Client: The target is a methyltransferase type 11 domain-containing protein: MPNKTEYARGKQIATLLRPFWSIRARNIANRIFPHIPPDSHILDIGAGNGLIARELVKRGHRAVTLLDVIDWNISPLPLALFDGIHIPFPAKHFDIAILVDVIHHSQDEKTLVAEAARVAKSVLIVEETHERKWKNALATATDNIQFVLYNMPLAHHHRDEKDWLEFLRADLPNIKQVGKYFSHAIFLSE

The starting minibinder is: MIDYALLTEDEREAVELEEMREAAARILAKLVAMYRRGEISSSESEREKYEELMRRMHDIAYGR

The predicted pose of the binder on its target:
């Protein structure tokens, strides 16, 4: 954990970068929003700065819960903390759980996916794949910014789209790819 | 008039990338101005973070 001074300065830098993160959040939201039924009770797992969830609220969703291991939320939405693995909600409490770039940071990816499957009726996943030449340069820069600013662990897995589906099917047997975003694939389990 | 619904995913991403490059350029300009005015922390660790951030913004805005 950063000390109080470093945390406050991290929030200042995050605010300065907000236009950049807002564009990313809007672009991701544009691709995931069509897969989220209206009036859904949404859990955003690994919510980060909260901006993706805020984009969903702007598009009409009223029931969005943010969940992360650290509060670096710069949105007005409330955030709950968890241990990064076990989700503190009962089975099927949410209509849909959303995991954007969070699974590859987990110390126990399988249990996190199983927990998402437990607490939500549907699961929407956005994860990085190996498929991108020029888009990898942008993804690399984004990861370095997150490492520098938030001391976020760098990703250490190498899954293509097929390997992602194989991994996810253990706990999400209906999982399918529904889209793409730069170096990322979008998966949905209903 | 551009209808984004008619663009391929690659065409949408090209437009979105240009928007991100423009945002990065504006952030870089702000960071450089702050650095020149001495508004960046005097801590070596914090200064290195700002310098790395400026390099990343420059790479996004003007790199390949």
């Amino acid at each position: 954990m950063p000390n109080k001074t470093e945390y406050a300065r991290g929030k200042q830098i995050a605010t300065l970068l907000r236009p950049f993160w807002s564009i990313r959040a809007r672009n991701i939201a544009n691709r995931i929003f069509p897969h989220i039924p209206p009036d859904s009770h949404i859990l955003d797992i690994g919510a980060g700065n909260g901006l993706i969830a805020r984009e969903l609220v702007k598009r009409g969703h009223r029931a969005v819960t943010l969940l992360d291991v650290i509060d670096w939320n710069i949105s007005p939405l409330p955030l709950a903390l968890f241990d990064g693995i076990h989700i503190p909600f009962p089975a099927k409490h949410f209509d849909i759980a959303i995991l954007v770039d969070v699974i590859h940071h987990s110390q126990d990816e399988k249990t996190l996916v199983a927990e998402a499957a437990r607490v939500a009726k549907s699961v929407l996943i956005v994860e990085e794949t190996h498929e991108r030449k020029w888009k990898n340069a942008l993804a690399t820069a984004t990861d370095n910014i997150q490492f520098v600013l938030y001391n976020m662990p760098l990703a250490h897995h190498h899954r293509d789209e097929k390997d992602w589906l194989e991994f996810l099917r253990a706990d999400l047997p209906n999982i399918k790819q529904v889209g793409k975003y730069f170096s990322h694939a979008i998966f949905l389990s209903e | 008039m551009i209808d984004y619904a008619l663009l391929t995913e690659d065409e949408r991403e090209a437009v979105e990338l240009e928007e991100m490059r423009e945002a990065a350029a504006r952030i870089l300009a702000k960071l450089v101005a702050m650095y020149r005015r001495g508004e960046i922390s005097s801590s070596e660790s914090e200064r290195e973070k700002y310098e790395e951030l400026m390099r990343r913004m420059h790479d996004i805005a003007y790199g390949r």

Consultant: Every structure and binding outcome here is a computer prediction, not a measurement.

Client: What would you expect the binder mutations K30R, L53E, R56E and I60S to do to binding? Lys30 touches target Leu16, Leu53 and Arg56 share target Ile145, and Ile60 meets target Phe20, Leu138 and Ala141.

Consultant: Probably weaken it greatly. No reliable binding arrangement emerges. Putting charged or polar groups against hydrophobic target residues is a likely cause, though no single mutation can be blamed.

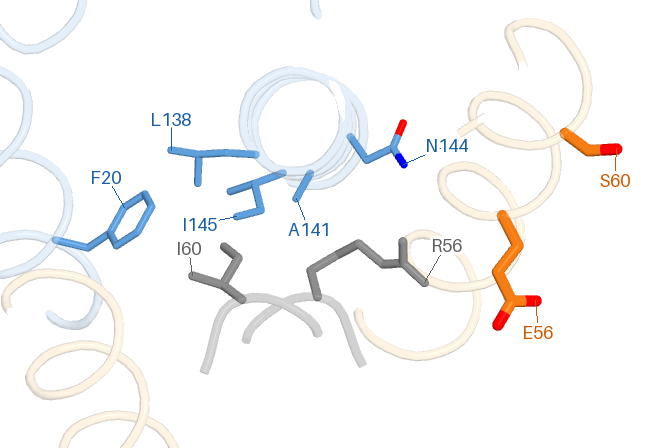
I60S and R56E overlaid on the earlier pose near target Phe20, Leu138 and Ile145, with old side chains gray, new ones orange and target residues blue. These views use one predicted model apiece and draw its polar contacts as dashes; the discussion ignores those that don't recur across predictions.

Client: Are M20Y, A23T, R56N and R64D deleterious? Met20 contacts target Phe20, Ile23 and Leu138, and Ala23 grazes the first two. Arg56 meets target Ile145, while Arg64 has no lasting partner.

Consultant: No, they are predicted to be advantageous, and this candidate becomes the reference for further mutations. Tyr20 keeps methionine's contacts, adds target Arg24 and Phe182, and hydrogen-bonds to target Asn27 and Tyr181. Thr23 rests against target Pro19, Phe20 and Ile23, Asn56 meets target Ala141 and Asn144, and Asp64 stays free. Fuller packing probably helps, but the credit belongs to the set.

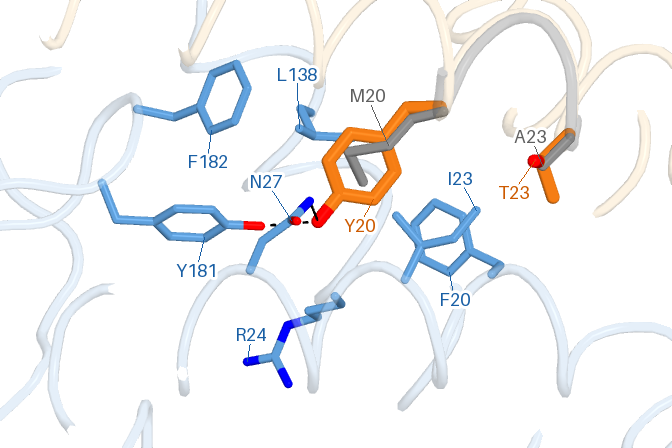
M20Y and A23T with target Phe20, Ile23, Asn27, Tyr181 and Phe182.

Client: Any binding benefit from S41A? Ser41, in the binder's loop, only brushes target Glu6 and Arg9.

Consultant: No predicted benefit, no harm, so the reference stands. Ala41 makes no stable contact, and there was apparently little to lose.

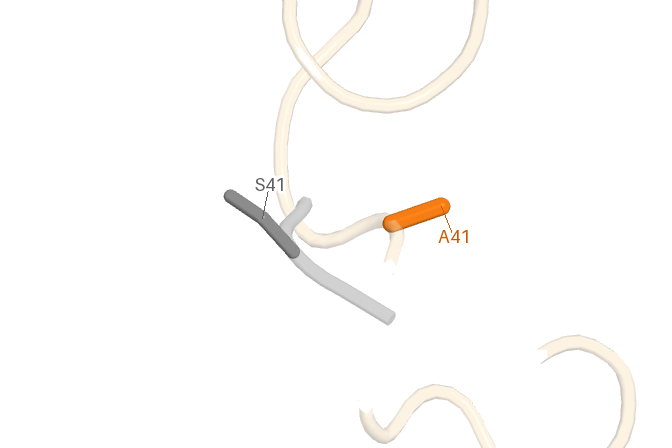
S41A, with the old binder overlaid on the new pose and no target residue close enough to draw.

Client: What would you expect from S43P? This loop serine lightly touches target Glu6.

Consultant: Probably much weaker binding. The candidate cannot be placed with confidence. So faint a contact doesn't explain that, but proline may distort the loop joining the binder's helices.

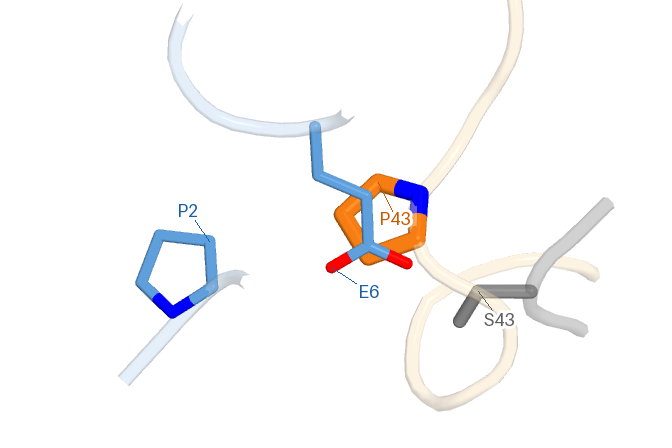
S43P overlaid on the earlier pose near target Pro2 and Glu6.

Client: Is Y20F deleterious? It removes the hydroxyl from Tyr20, which hydrogen-bonds to target Asn27 and Tyr181.

Consultant: No, it is predicted to be neutral, and the reference keeps tyrosine. Phenylalanine loses both hydrogen bonds but retains the packing, suggesting that the ring matters more than the hydroxyl.

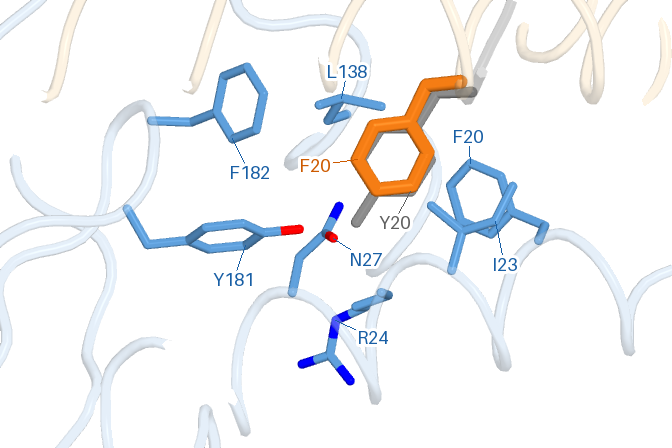
Y20F with target Phe20, Asn27, Tyr181 and Phe182.

Client: Any benefit from E16F, Y20F, L31F and I60L? Glu16 forms a salt bridge with target Arg31, and Leu31 touches target Leu16. Tyr20 and Ile60 share target Phe20 and Leu138.

Consultant: None. The set is a large predicted liability. Phe16 reaches target Ile23 and Leu138 but forfeits the salt bridge, and the binder's Phe20 loses target Arg24 and Phe182. Phe31 keeps target Leu16, while Leu60 retains only target Leu138. Since Y20F alone is neutral, the other mutations or their combination are probably responsible.

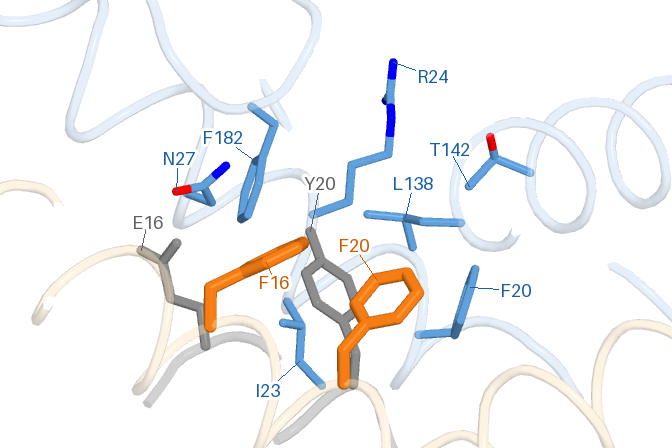
Y20F and E16F with target Ile23, Asn27, Leu138 and Phe182.

Client: What should E16I, Y20I, S42K and I60V do to binding? Glu16, Tyr20 and Ile60 have those same partners, and loop residue Ser42 skims target Arg9.

Consultant: Probably weaken it sharply. Ile16 lacks the salt bridge, Ile20 holds only target Ile23, and Val60 scarcely reaches target Leu138 and Ala141. Lys42 remains peripheral. The smaller side chains at 20 and 60 plausibly leave the hydrophobic surface underfilled.

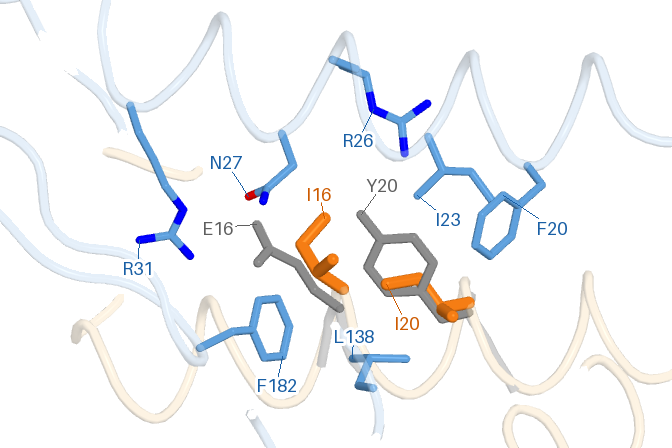
Y20I and E16I with target Phe20, Ile23, Arg31 and Phe182.

Client: Are E9P, I27E, I40H and E46G deleterious? Glu9 pairs with target Arg31, and Ile27 lies against target Leu16 and Leu17. Ile40 grazes target Arg9, and Glu46 sits beside target Glu6.

Consultant: Yes, deleterious in the prediction. Pro9 and Gly46 lose contact, His40 stays marginal, and Glu27 meets target Leu17 and Pro19. A lost salt bridge and a carboxylate in nonpolar surroundings may both contribute.

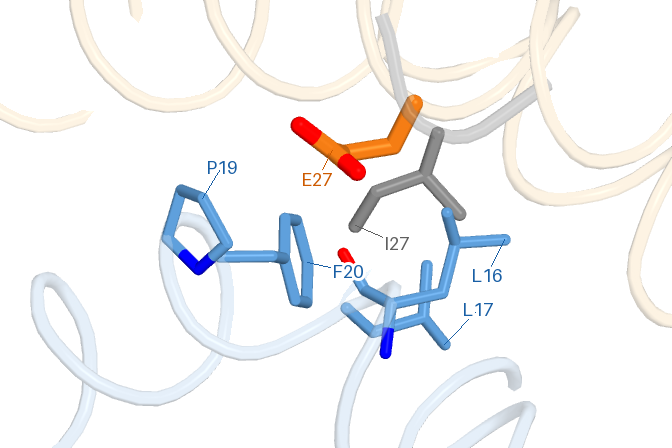
I27E with target Leu16, Leu17, Pro19 and Phe20.

Client: Any benefit from S41K, at the serine that brushes target Glu6 and Arg9?

Consultant: Neither benefit nor harm is predicted, so serine stays. Lys41 gains a backbone hydrogen bond with target Arg9, and Glu46 a salt bridge to it, while Glu39 loses its own bond there. These changes may cancel out.

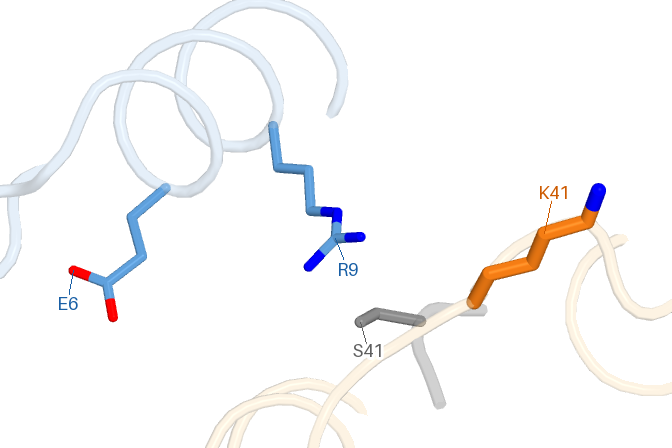
S41K with target Glu6 and Arg9.

Client: What do you expect from E46L? Glu46, in the second helix, touches the like-charged target Glu6.

Consultant: Probably far weaker binding. No dependable complex emerges. Removing a repulsion might seem helpful, so the contacts don't explain this result.

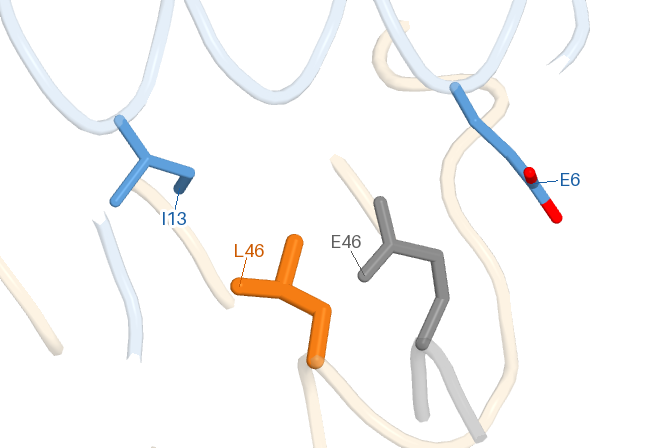
E46L overlaid on the earlier pose near target Glu6 and Ile13.

Client: Are E16I, E39K, E46N and Y50Q deleterious? Glu16 pairs with target Arg31, and Glu39 has a backbone hydrogen bond with target Arg9. Glu46 adjoins target Glu6, and Tyr50 covers target Ile13.

Consultant: Yes, predicted binding is weaker. Lys39, Asn46 and Gln50 all disengage. Ile16 still touches target Asn27 and Phe182 but has no salt bridge, and Tyr20 trades its hydrogen bonds for one to the backbone of target Arg24. The losses probably add up.

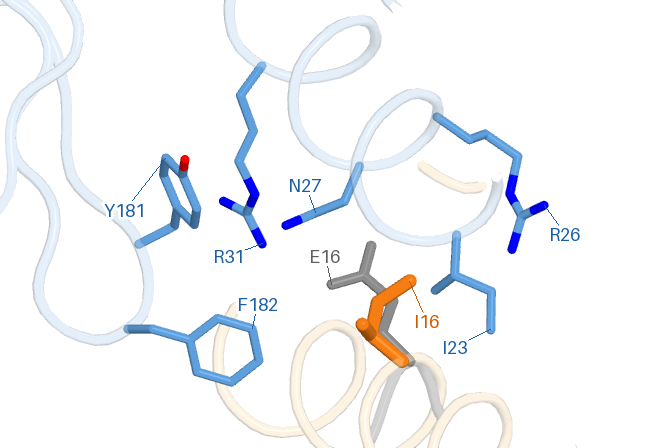
E16I with target Asn27, Arg31 and Phe182.

Client: Any benefit from M57F? Met57, in the second helix, lies against target Leu17 and Ile145.

Consultant: Yes, a predicted benefit, and this candidate becomes the reference. Phe57 keeps both partners and adds target Phe20. The rigid aromatic ring probably fills this hydrophobic space better than methionine.

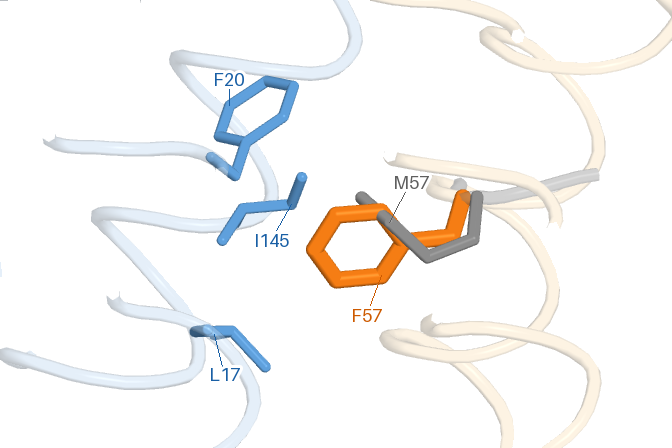
M57F with target Leu17, Phe20 and Ile145.

Client: What would E16Q do to binding, if anything? Glu16 touches target Asn27 and Phe182 besides pairing with target Arg31.

Consultant: Probably weaken it. Gln16 keeps the packing and hydrogen-bonds to target Asn27 and Arg31, but the salt bridge goes, as does the bond from Tyr20 to target Asn27. Glutamine is nearly the same size, which points to the negative charge as the useful feature.

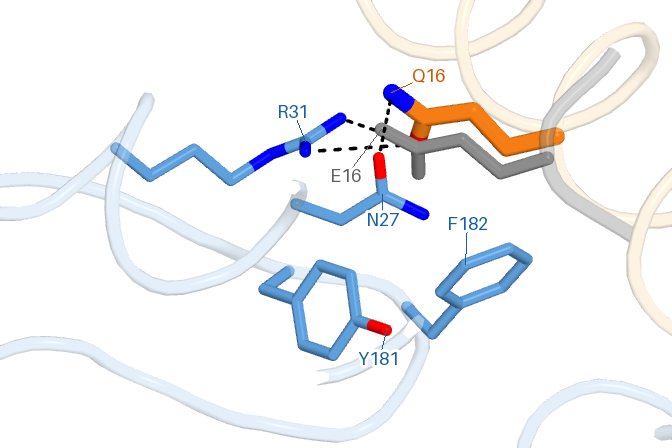
E16Q with target Asn27, Arg31, Tyr181 and Phe182.

Client: Are E16L, S41N, N56Q and F57K deleterious? Glu16 pairs with target Arg31, Ser41 grazes target Arg9, and Asn56 hydrogen-bonds to target Asn144. Phe57 sits among target Leu17, Phe20 and Ile145.

Consultant: Yes, severely so in the prediction. The binder finds no convincing placement. Burying lysine in a hydrophobic site while removing a salt bridge could explain it.

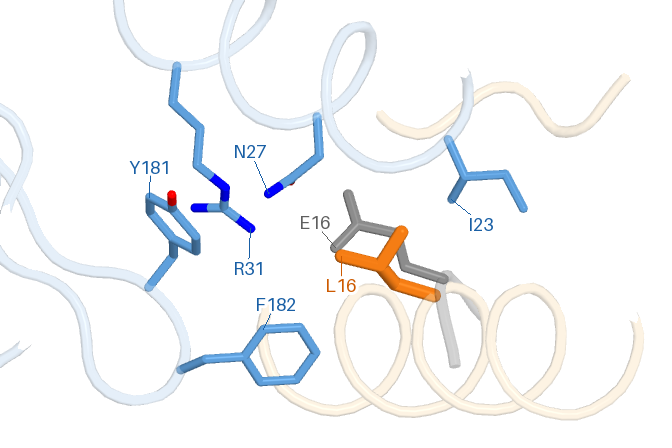
E16L with target Asn27, Arg31 and Phe182.

Client: Any benefit from T23L, I27E, E52R and N56D? Thr23 touches target Pro19, Phe20 and Ile23, and Ile27 meets target Leu16 and Leu17. Glu52 rests on target Val148, and Asn56 on target Ala141, Asn144 and Ile145.

Consultant: None. Together they are a major predicted liability. Leu23 keeps its partners and Asp56 still hydrogen-bonds to target Asn144, but Glu27 loses target Leu17 and Arg52 leaves target Val148. Ile60 also slips off target Phe20 and Ala141. Both candidates carrying I27E fare worse, which makes it suspect, though neither isolates it.

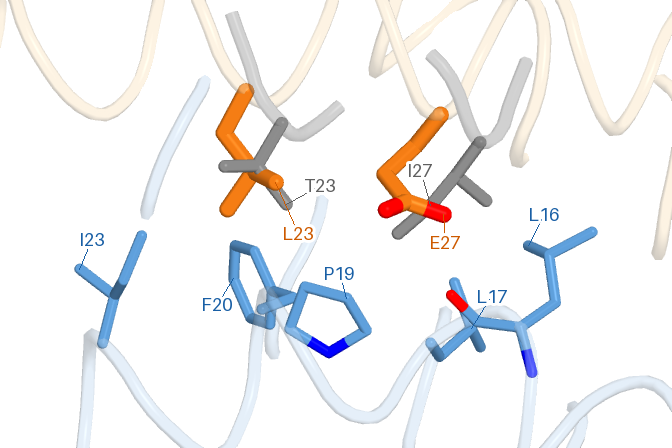
T23L and I27E with target Leu16, Leu17, Pro19, Phe20 and Ile23.

Client: What do you expect from E16D, L31I, N56L and D59A? Glu16 pairs with target Arg31, Leu31 touches target Leu16, Asn56 bonds to target Asn144, and Asp59 has no regular partner.

Consultant: Probably no change in binding, so the reference stands. Asp16 preserves the salt bridge and Ile31 the contact with target Leu16. Leu56 meets target Asn144 and Ile145 without a hydrogen bond, and Ala59 just reaches target Ala137. This fits charge mattering more than length at binder position 16.

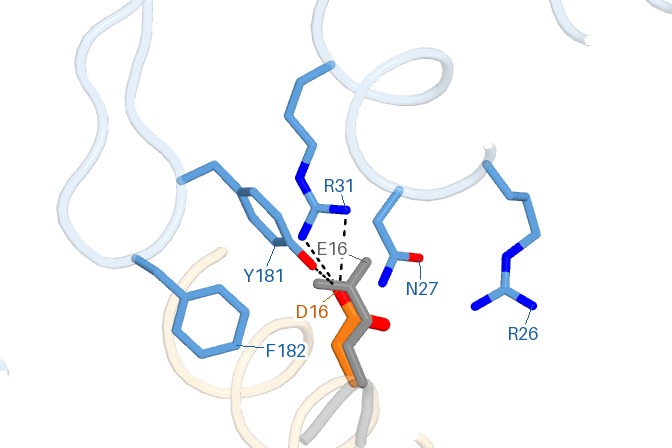
E16D with target Asn27, Arg31 and Phe182.

Client: Which design is best overall?

Consultant: The one carrying M20Y, A23T, R56N, M57F and R64D. It is predicted to bind far better than the start, with a confidently modelled interface: MIDYALLTEDEREAVELEEYRETAARILAKLVAMYRRGEISSSESEREKYEELMRNFHDIAYGD

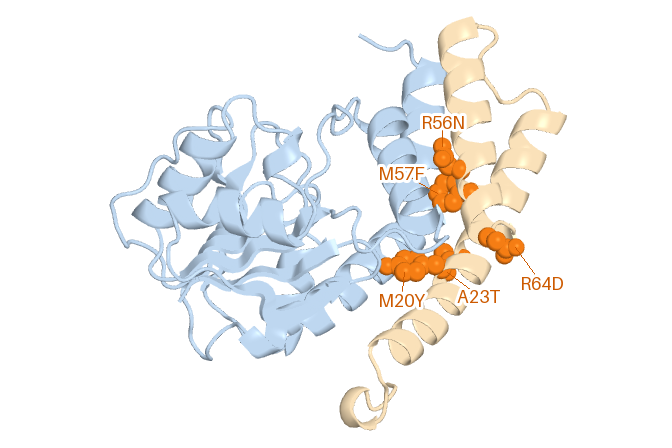
The whole final complex, with the target pale blue, the binder pale orange and side chains that differ from the start as orange spheres.

Client: What does this target want from a binder?

Consultant: The predictions favor aromatic rings at binder positions 20 and 57, both against target Phe20. Tyrosine or phenylalanine serves at 20, and phenylalanine beats methionine at 57. Around them, the binder's Thr23, Ile27, Leu31, Tyr50, Leu53 and Ile60 cover the target's hydrophobic helical surface, though the evidence for these comes from combined mutations. At the edge, binder position 16 favors an acid facing target Arg31, while loop position 41 tolerates change.

They argue against proline at binder position 43, leucine at 46 and removing the charge at 16. Less certainly, they disfavor smaller side chains at 20 and 60, and charged ones at 27, 53 or 57.